Q: The target is a UPF0033 domain-containing protein from Acetobacteraceae, possibly just one domain of it: MRRRRRAVHHAAMSETTLDVQGLTCPLPVLKANKALRSLPPGAKLVVLATDPASVKDFQAYSRETGHALVGFSESAGLYRFTLRKREEAKDAVAEPPG

The starting design is an antibody Fv: VH: EVQLVQSGAEVKKPGESLKISCKGSGYTLKKSVIGWVRQMPGKGLEWMGIILLEFSITRYSPSFQGQVTISADKSITTAYLQWSSLKASDTAMYYCARQRPSDPSRGLDLWGQGTLVTVSS VL: DIVMTQTPLSSPVTLGQPASISCRSSQSVVDPDGKHLFSWLQQRPGQPPRLLIYEASKRYSGVPDRFSGSGAGTDFTLKISRVEAEDVGVYYCMQYYRDPKTFGGGTKVEIK

Predicted starting complex, target first:
Amino acid sequence: MRRRRRAVHHAAMSETTLDVQGLTCPLPVLKANKALRSLPPGAKLVVLATDPASVKDFQAYSRETGHALVGFSESAGLYRFTLRKREEAKDAVAEPPG
Amino acid sequence: EVQLVQSGAEVKKPGESLKISCKGSGYTLKKSVIGWVRQMPGKGLEWMGIILLEFSITRYSPSFQGQVTISADKSITTAYLQWSSLKASDTAMYYCARQRPSDPSRGLDLWGQGTLVTVSS
Amino acid sequence: DIVMTQTPLSSPVTLGQPASISCRSSQSVVDPDGKHLFSWLQQRPGQPPRLLIYEASKRYSGVPDRFSGSGAGTDFTLKISRVEAEDVGVYYCMQYYRDPKTFGGGTKVEIK
Repeated sequence: MRRRRRAVHHAAMSETTLDVQGLTCPLPVLKANKALRSLPPGAKLVVLATDPASVKDFQAYSRETGHALVGFSESAGLYRFTLRKREEAKDAVAEPPG
Repeated sequence: EVQLVQSGAEVKKPGESLKISCKGSGYTLKKSVIGWVRQMPGKGLEWMGIILLEFSITRYSPSFQGQVTISADKSITTAYLQWSSLKASDTAMYYCARQRPSDPSRGLDLWGQGTLVTVSS
Repeated sequence: DIVMTQTPLSSPVTLGQPASISCRSSQSVVDPDGKHLFSWLQQRPGQPPRLLIYEASKRYSGVPDRFSGSGAGTDFTLKISRVEAEDVGVYYCMQYYRDPKTFGGGTKVEIK
């Protein structure tokens, strides 16, 4: 569905890939969390990792934050996680820019 | 001023348990990443492991896996390092140190004052 | 594990003269964004370590400008342009790119 063209179009066009290959705890989760904060609800983040422990870490991360772990694949030691930014009950105007 | 404050020095016997603490002063640990570092007498620094308090994620250096427990109490924003049965070889200075979640490329940018643990018969 | 090799082990320096400390990592410590996940720490006698340099070359807040870090890939250098009495201590390099995080063996800087 392509409603609210600006927001939905940016989310669809801006499926973001984060490369954390070679990195280990805490960096993959911290970098993913930072990337997700700048994404609108429903947008997807694709995380590329090589640390095998990232599998359990992103499962724990998904449970703790509510961001859905909607995709997972592994090939030759490369892990690909797809996280969907959670919907907020209310998007609080927590901080003005800057 | 922002500080990491560790619990006081401990003198213990082999076989005893111990839990030492690390707490933020002027700073809450709720979203912090806390690492633990050992320094044996006259020796260098050794990485023990890490806890991401916000996400309940703990990782141990292989040398320390099964030897210690890293944990936290989120309600009082305190991180812990714990032994179930101390050995004389656990005699060392133990530091906690912070990695900023928002800028982790700064590494360990805030260090506690250290907790001296002495284990002798 | 990434092995961090520091030289020299001890650096006695005349007050006011420069000091130079080297660290070599057994593997690259560069993340996918091109940042060196490498730091220099200072431990003064009886004190905890403190951060001096992060990302190989960036001076941490409050660190005097006589301290500078350089290097890329696997070879890194910490320089103190004019050693002062308060610079006595042990200096450690550290990589935080891969687990386990590892430190160099330390370089003792002392006034001769």

With each chain numbered sequentially, how does this design sit on the target?

A: The structures and binding outcomes here, however plausible, are computed and have not been measured. Heavy-chain V33, I50, L52, F55, I57 and P104 cover a largely nonpolar helical patch around target P26, L27, V29, L30 and Y61. Heavy-chain R59 forms salt bridges with target D51 and D57. The light chain meets the target loop from G22 to C25, while light-chain D31 and D33 pair with target K31.

Q: The first trial makes the heavy-chain replacements T28N and F55Y. What happens?

A: The pair is predicted to be harmless but no gain, so the start remains the reference, the best design so far. Heavy-chain Y55 keeps the ring contacts with target V29, Y61 and T65 and hydrogen-bonds to target N33. Heavy-chain N28 only grazes target P96.

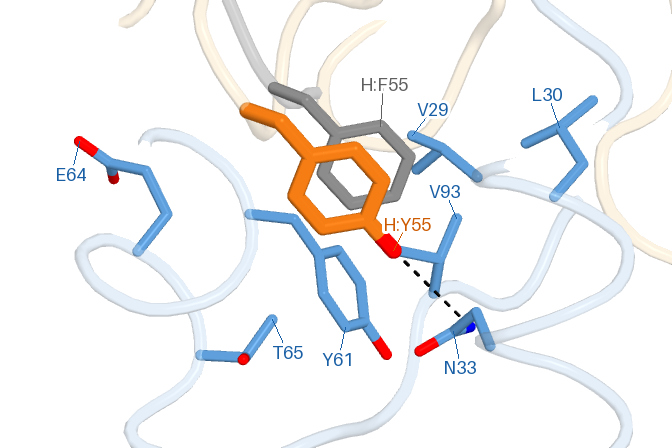
Heavy-chain F55Y, old side chain gray and new orange, with target residues including V29, N33 and Y61 in blue. Throughout, dashed lines are the polar contacts of just the one model drawn; the description keeps to bonds found in a majority of the models.

Q: What about heavy-chain E54V?

A: It is predicted to be harmful. Either side chain scarcely reaches target E64, but heavy-chain F55 loses its contact with target N33, and heavy-chain I57 with target V29. The effect may be indirect, through the loop's shape.

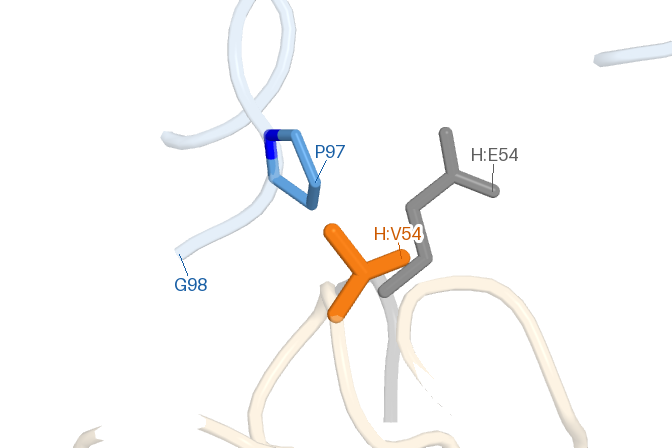
Heavy-chain E54V with target P97 and G98.

Q: And light-chain R98Q?

A: Predicted binding is about unchanged, and the reference stays. Glutamine keeps the hydrogen bond to the backbone of target G22, though not the packing, suggesting that arginine's charge is dispensable.

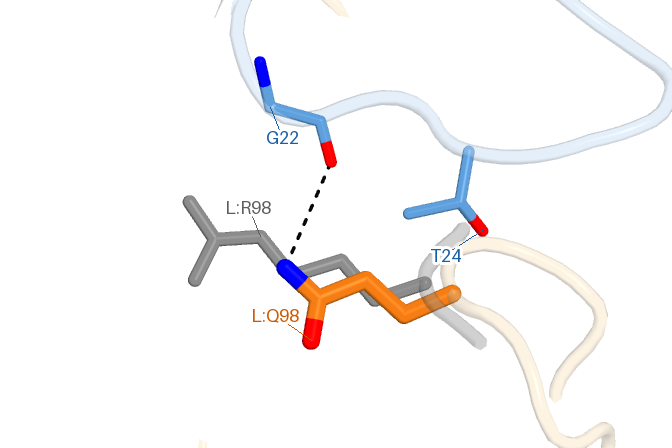
Light-chain R98Q with target G22 and T24.

Q: How does heavy-chain I57N fare with light-chain R98S?

A: This is a much poorer predicted binder. Asparagine trades isoleucine's packing against target V29 and D57 for a hydrogen bond to the latter, while serine loses the bond to target G22. Heavy-chain R59 also loses its salt bridge to target D51. A polar amide may cover valine poorly, but either replacement could contribute.

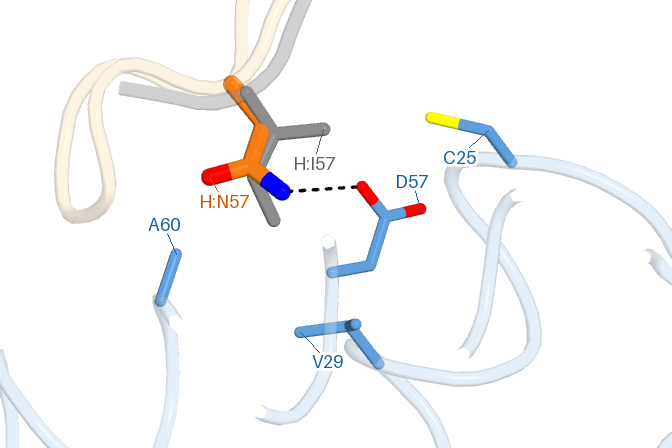
Heavy-chain I57N with target V29, D57 and A60.

Q: Suppose heavy-chain I57L comes with light-chain D99H?

A: The result is a poorer predicted binder. Leucine still lies against target V29 and D57, but histidine loses aspartate's backbone hydrogen bond and packing with target T24. Neighboring light-chain contacts with target G22 and C25 also go, so a looser fit to that loop may be part of the cost.

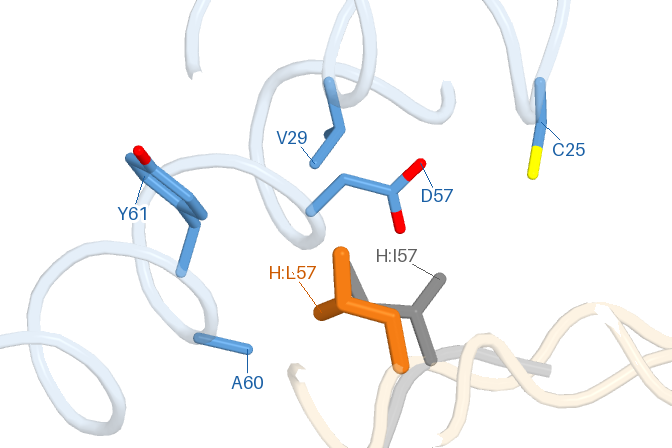
Heavy-chain I57L with target C25, V29 and D57.

Q: What do light-chain D99S and K101H do?

A: They are predicted to be helpful, and both enter the reference. Serine keeps the backbone hydrogen bond to target T24. Histidine gives up lysine's bond to the backbone of target C25, a residue that heavy-chain I50 now rests against. The shorter side chains may let the surfaces settle together, though neither can be credited separately.

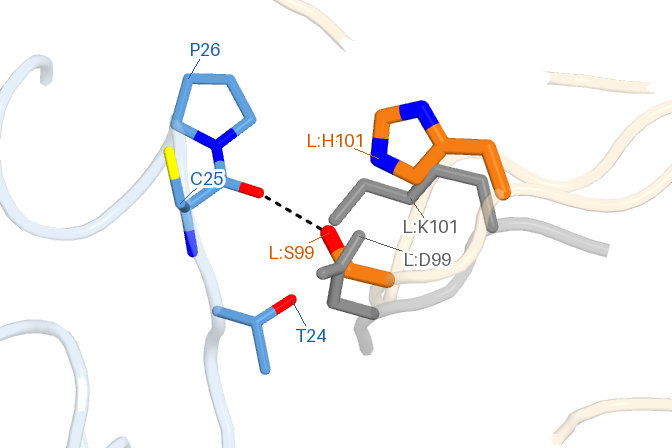
Light-chain D99S and K101H with target T24, C25 and P26.

Q: How about heavy-chain E54K and F55G?

A: They are predicted to be very harmful. Lysine gains a hydrogen bond to target N33 and contact with target T65, but glycine removes the ring that covered target V29, Y61 and T65. Lost aromatic packing and a more flexible loop plausibly outweigh those gains.

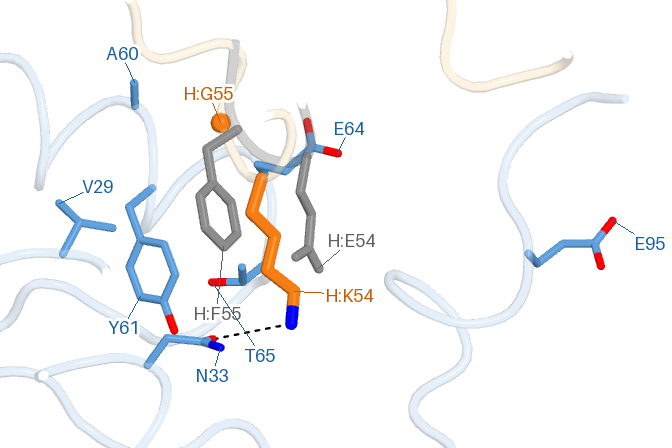
Heavy-chain E54K and F55G with target V29, N33, Y61 and T65.

Q: And heavy-chain K30H with I57N?

A: That makes a far poorer predicted binder. Heavy-chain position 30 has no lasting contact either way. Asparagine again hydrogen-bonds to target D57, but leaves target V29 and A60, which isoleucine covers in the reference. Lost nonpolar contact is the likelier cause.

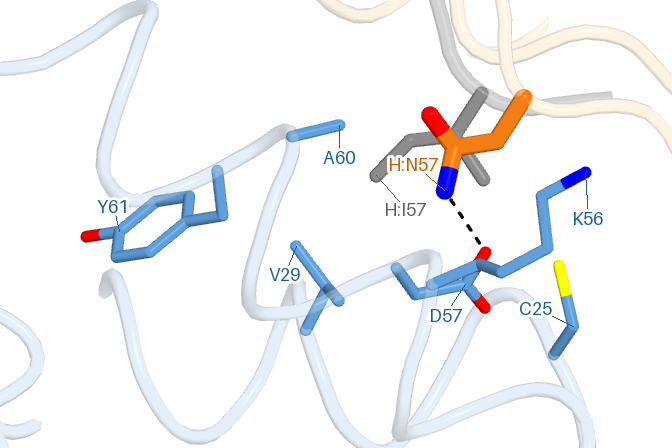
Heavy-chain I57N with target V29, D57 and A60.

Q: What comes of heavy-chain K31Y with I57L?

A: This pair is predicted to be strongly harmful. Neither residue at heavy-chain position 31 steadily engages the target. Leucine keeps target V29 but loses target D57 and A60, and the salt bridge from heavy-chain K74 to target E64 disappears. Leucine's different branching may fit less well, although this trial does not isolate it.

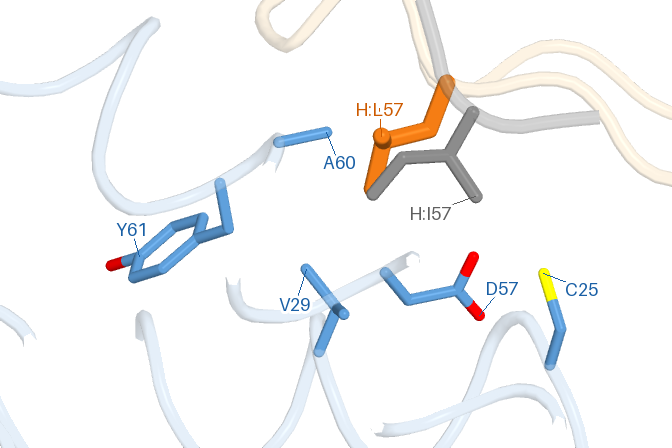
Heavy-chain I57L with target V29, D57 and A60.

Q: What if heavy-chain F55Y is paired with light-chain R98L?

A: The design is a better predicted binder and becomes the reference. Tyrosine retains the ring's contacts, adds target E64 and hydrogen-bonds to target N33. Leucine loses the bond to target G22 and only brushes that loop. A ring with a hydroxyl seems suited to this polar-edged patch, but F55Y brought no gain alongside heavy-chain T28N, so the credit stays with the pair.

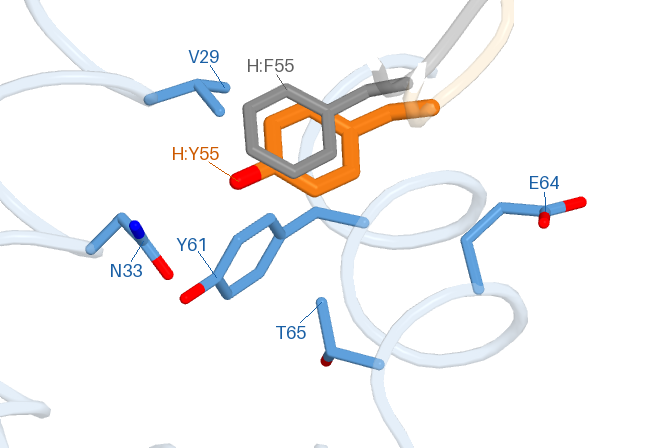
Heavy-chain F55Y with target V29, N33, Y61, E64 and T65.

Q: How do heavy-chain Y55V and light-chain Y97G compare?

A: They give a much poorer predicted binder. Valine reaches target Y61 and E64 but loses target V29, T65 and N33. Glycine gains a backbone hydrogen bond with target T24 while giving up the ring's packing on target L23. Removing either ring could account for the drop.

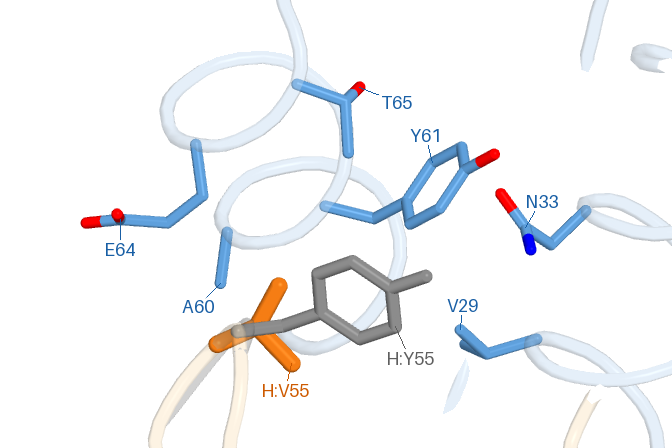
Heavy-chain Y55V with target V29, N33, Y61 and E64.

Q: What about heavy-chain Y27S and L52D?

A: They are predicted to be severely harmful. The complex cannot be modelled reliably, so the new contacts are unknown. In the reference, heavy-chain Y27 has no stable contact, whereas heavy-chain L52 sits against target P26 and V29. Burying a charge against those nonpolar residues is the probable problem.

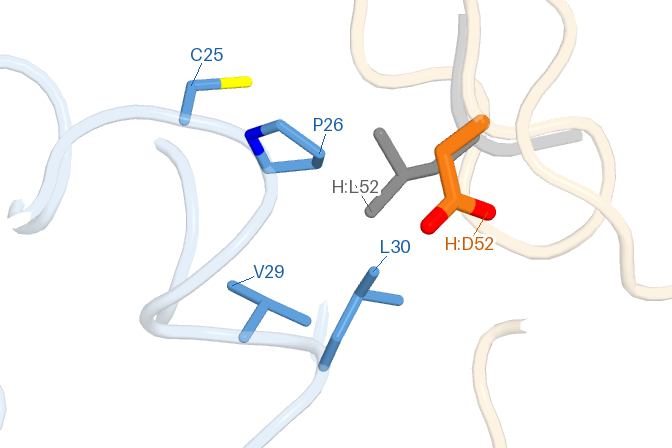
Heavy-chain L52D with target P26, V29 and L30.

Q: And heavy-chain Y27I with light-chain Y97K?

A: This is a poorer predicted binder. Heavy-chain position 27 stays unengaged, and lysine still lies against target L23, perhaps less effectively than a broad ring. Heavy-chain K74 loses its salt bridge to target E64, but the contacts do not single out a cause.

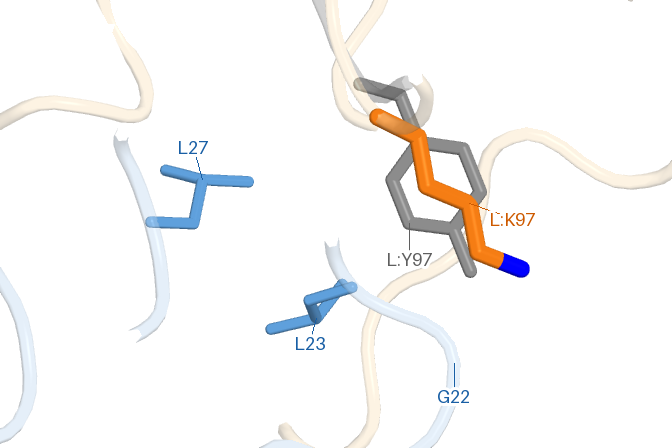
Light-chain Y97K with target G22, L23 and L27.

Q: What does heavy-chain I57L do alone?

A: It is predicted to be very harmful. Leucine touches the same target V29, D57 and A60, and heavy-chain R59 even gains a salt bridge to target D57, so the contacts do not explain the loss. Isoleucine branches closer to the backbone, which may matter for fit or loop conformation.

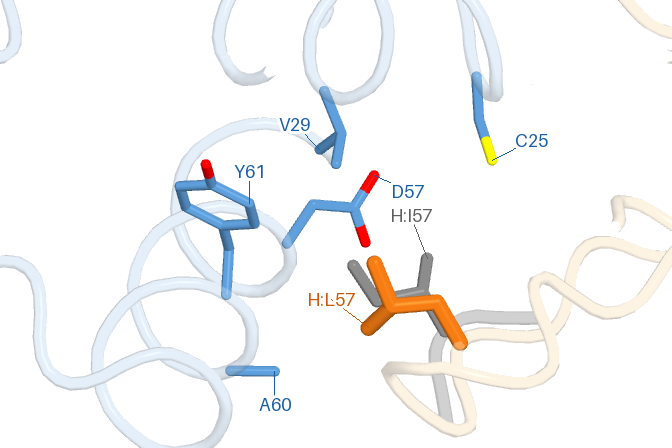
Heavy-chain I57L with target V29, D57, A60 and Y61.

Q: How do heavy-chain Y27W and T28I fare?

A: They are predicted to be harmless, without improving on the reference, and are not kept. Tryptophan picks up target P96, while isoleucine, like threonine, finds no steady partner. A contact so near the end of the target chain may be worth little.

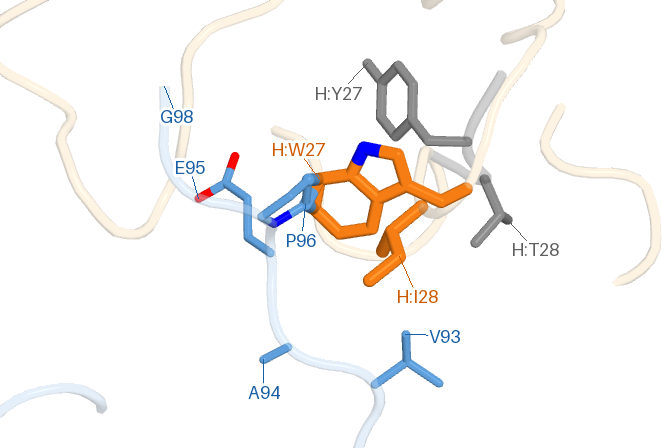
Heavy-chain Y27W and T28I with target A94, E95 and P96.

Q: What follows from heavy-chain T58Q and R59T?

A: The design is a poorer predicted binder. Glutamine gains a backbone hydrogen bond with target K56, and threonine keeps contact with target C25, but arginine's salt bridge to target D51 is gone. That acidic spot probably favors a long, positive side chain.

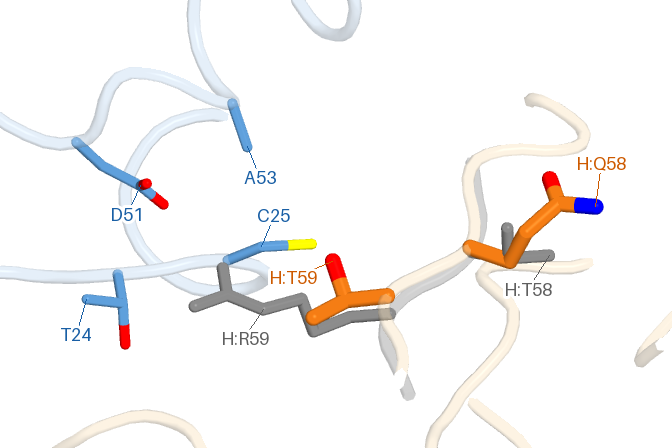
Heavy-chain T58Q and R59T with target C25, D51 and A53.

Q: And light-chain P32S?

A: This replacement is predicted to be helpful and joins the reference. Proline's packing on target L23 is lost, and serine merely skims target K31. Elsewhere, heavy-chain S102 gains a hydrogen bond to target E95, while light-chain D33 loses its salt bridge to target K31. These mixed changes offer no clear explanation, though removing proline may let the loop relax.

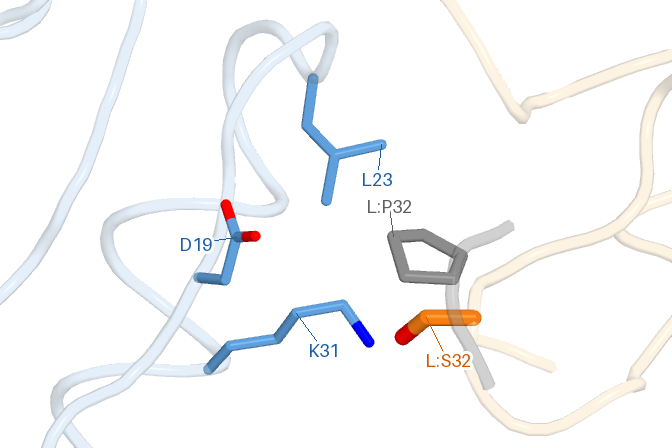
Light-chain P32S with target D19, L23 and K31.

Q: What happens with heavy-chain I57L and light-chain Y60A?

A: Together they are predicted to be harmful. Light-chain position 60 makes no lasting contact before or after. Leucine loses target A60, and hydrogen bonds disappear between heavy-chain S102 and target E95 and between light-chain S99 and target C25. Given its result alone, leucine is the likelier cause.

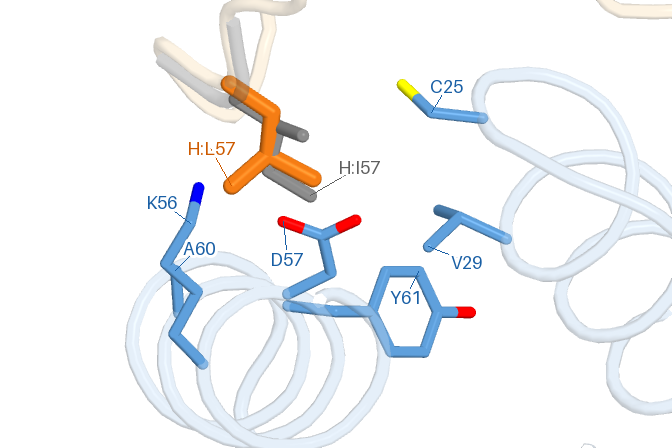
Heavy-chain I57L with target V29, D57 and A60.

Q: Which design is best overall?

A: It carries heavy-chain F55Y and light-chain P32S, R98L, D99S and K101H. It is a far better predicted binder than the start, with a confidently modelled interface. Its sequence is: VH: EVQLVQSGAEVKKPGESLKISCKGSGYTLKKSVIGWVRQMPGKGLEWMGIILLEYSITRYSPSFQGQVTISADKSITTAYLQWSSLKASDTAMYYCARQRPSDPSRGLDLWGQGTLVTVSS VL: DIVMTQTPLSSPVTLGQPASISCRSSQSVVDSDGKHLFSWLQQRPGQPPRLLIYEASKRYSGVPDRFSGSGAGTDFTLKISRVEAEDVGVYYCMQYYLSPHTFGGGTKVEIK

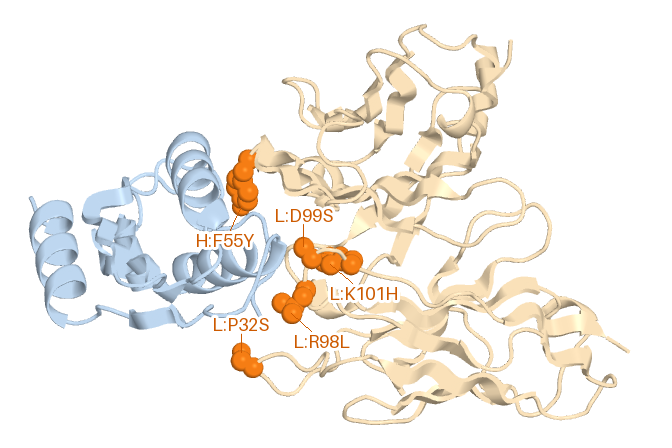
The final complex, target pale blue and binder pale orange, with side chains that differ from the start as orange spheres.

Q: What does this target want from a binder?

A: The predictions favor a nonpolar core, with heavy-chain V33, I50, L52, I57 and P104 covering target C25, P26, L27, V29, L30 and A60. Heavy-chain position 57 prefers isoleucine even over leucine. Heavy-chain position 55 appears to need an aromatic ring against target V29, Y61 and T65, with tyrosine also bonding to target N33.

Around that core, they favor complementary charges: heavy-chain R59 facing target D51, and light-chain D31 facing target K31. The best model also places light-chain Y97 against target L23 and the small light-chain S99 along target T24 and C25. Serine is preferred to proline at light-chain position 32, while light-chain position 98 can do without arginine.

The predictions argue against a charge at heavy-chain position 52, a small residue at 55, asparagine or leucine at 57, valine at 54, and losing heavy-chain R59 or light-chain Y97, though most of that evidence comes from paired replacements. Designs that gain a hydrogen bond while giving up core packing repeatedly come out as poorer predicted binders.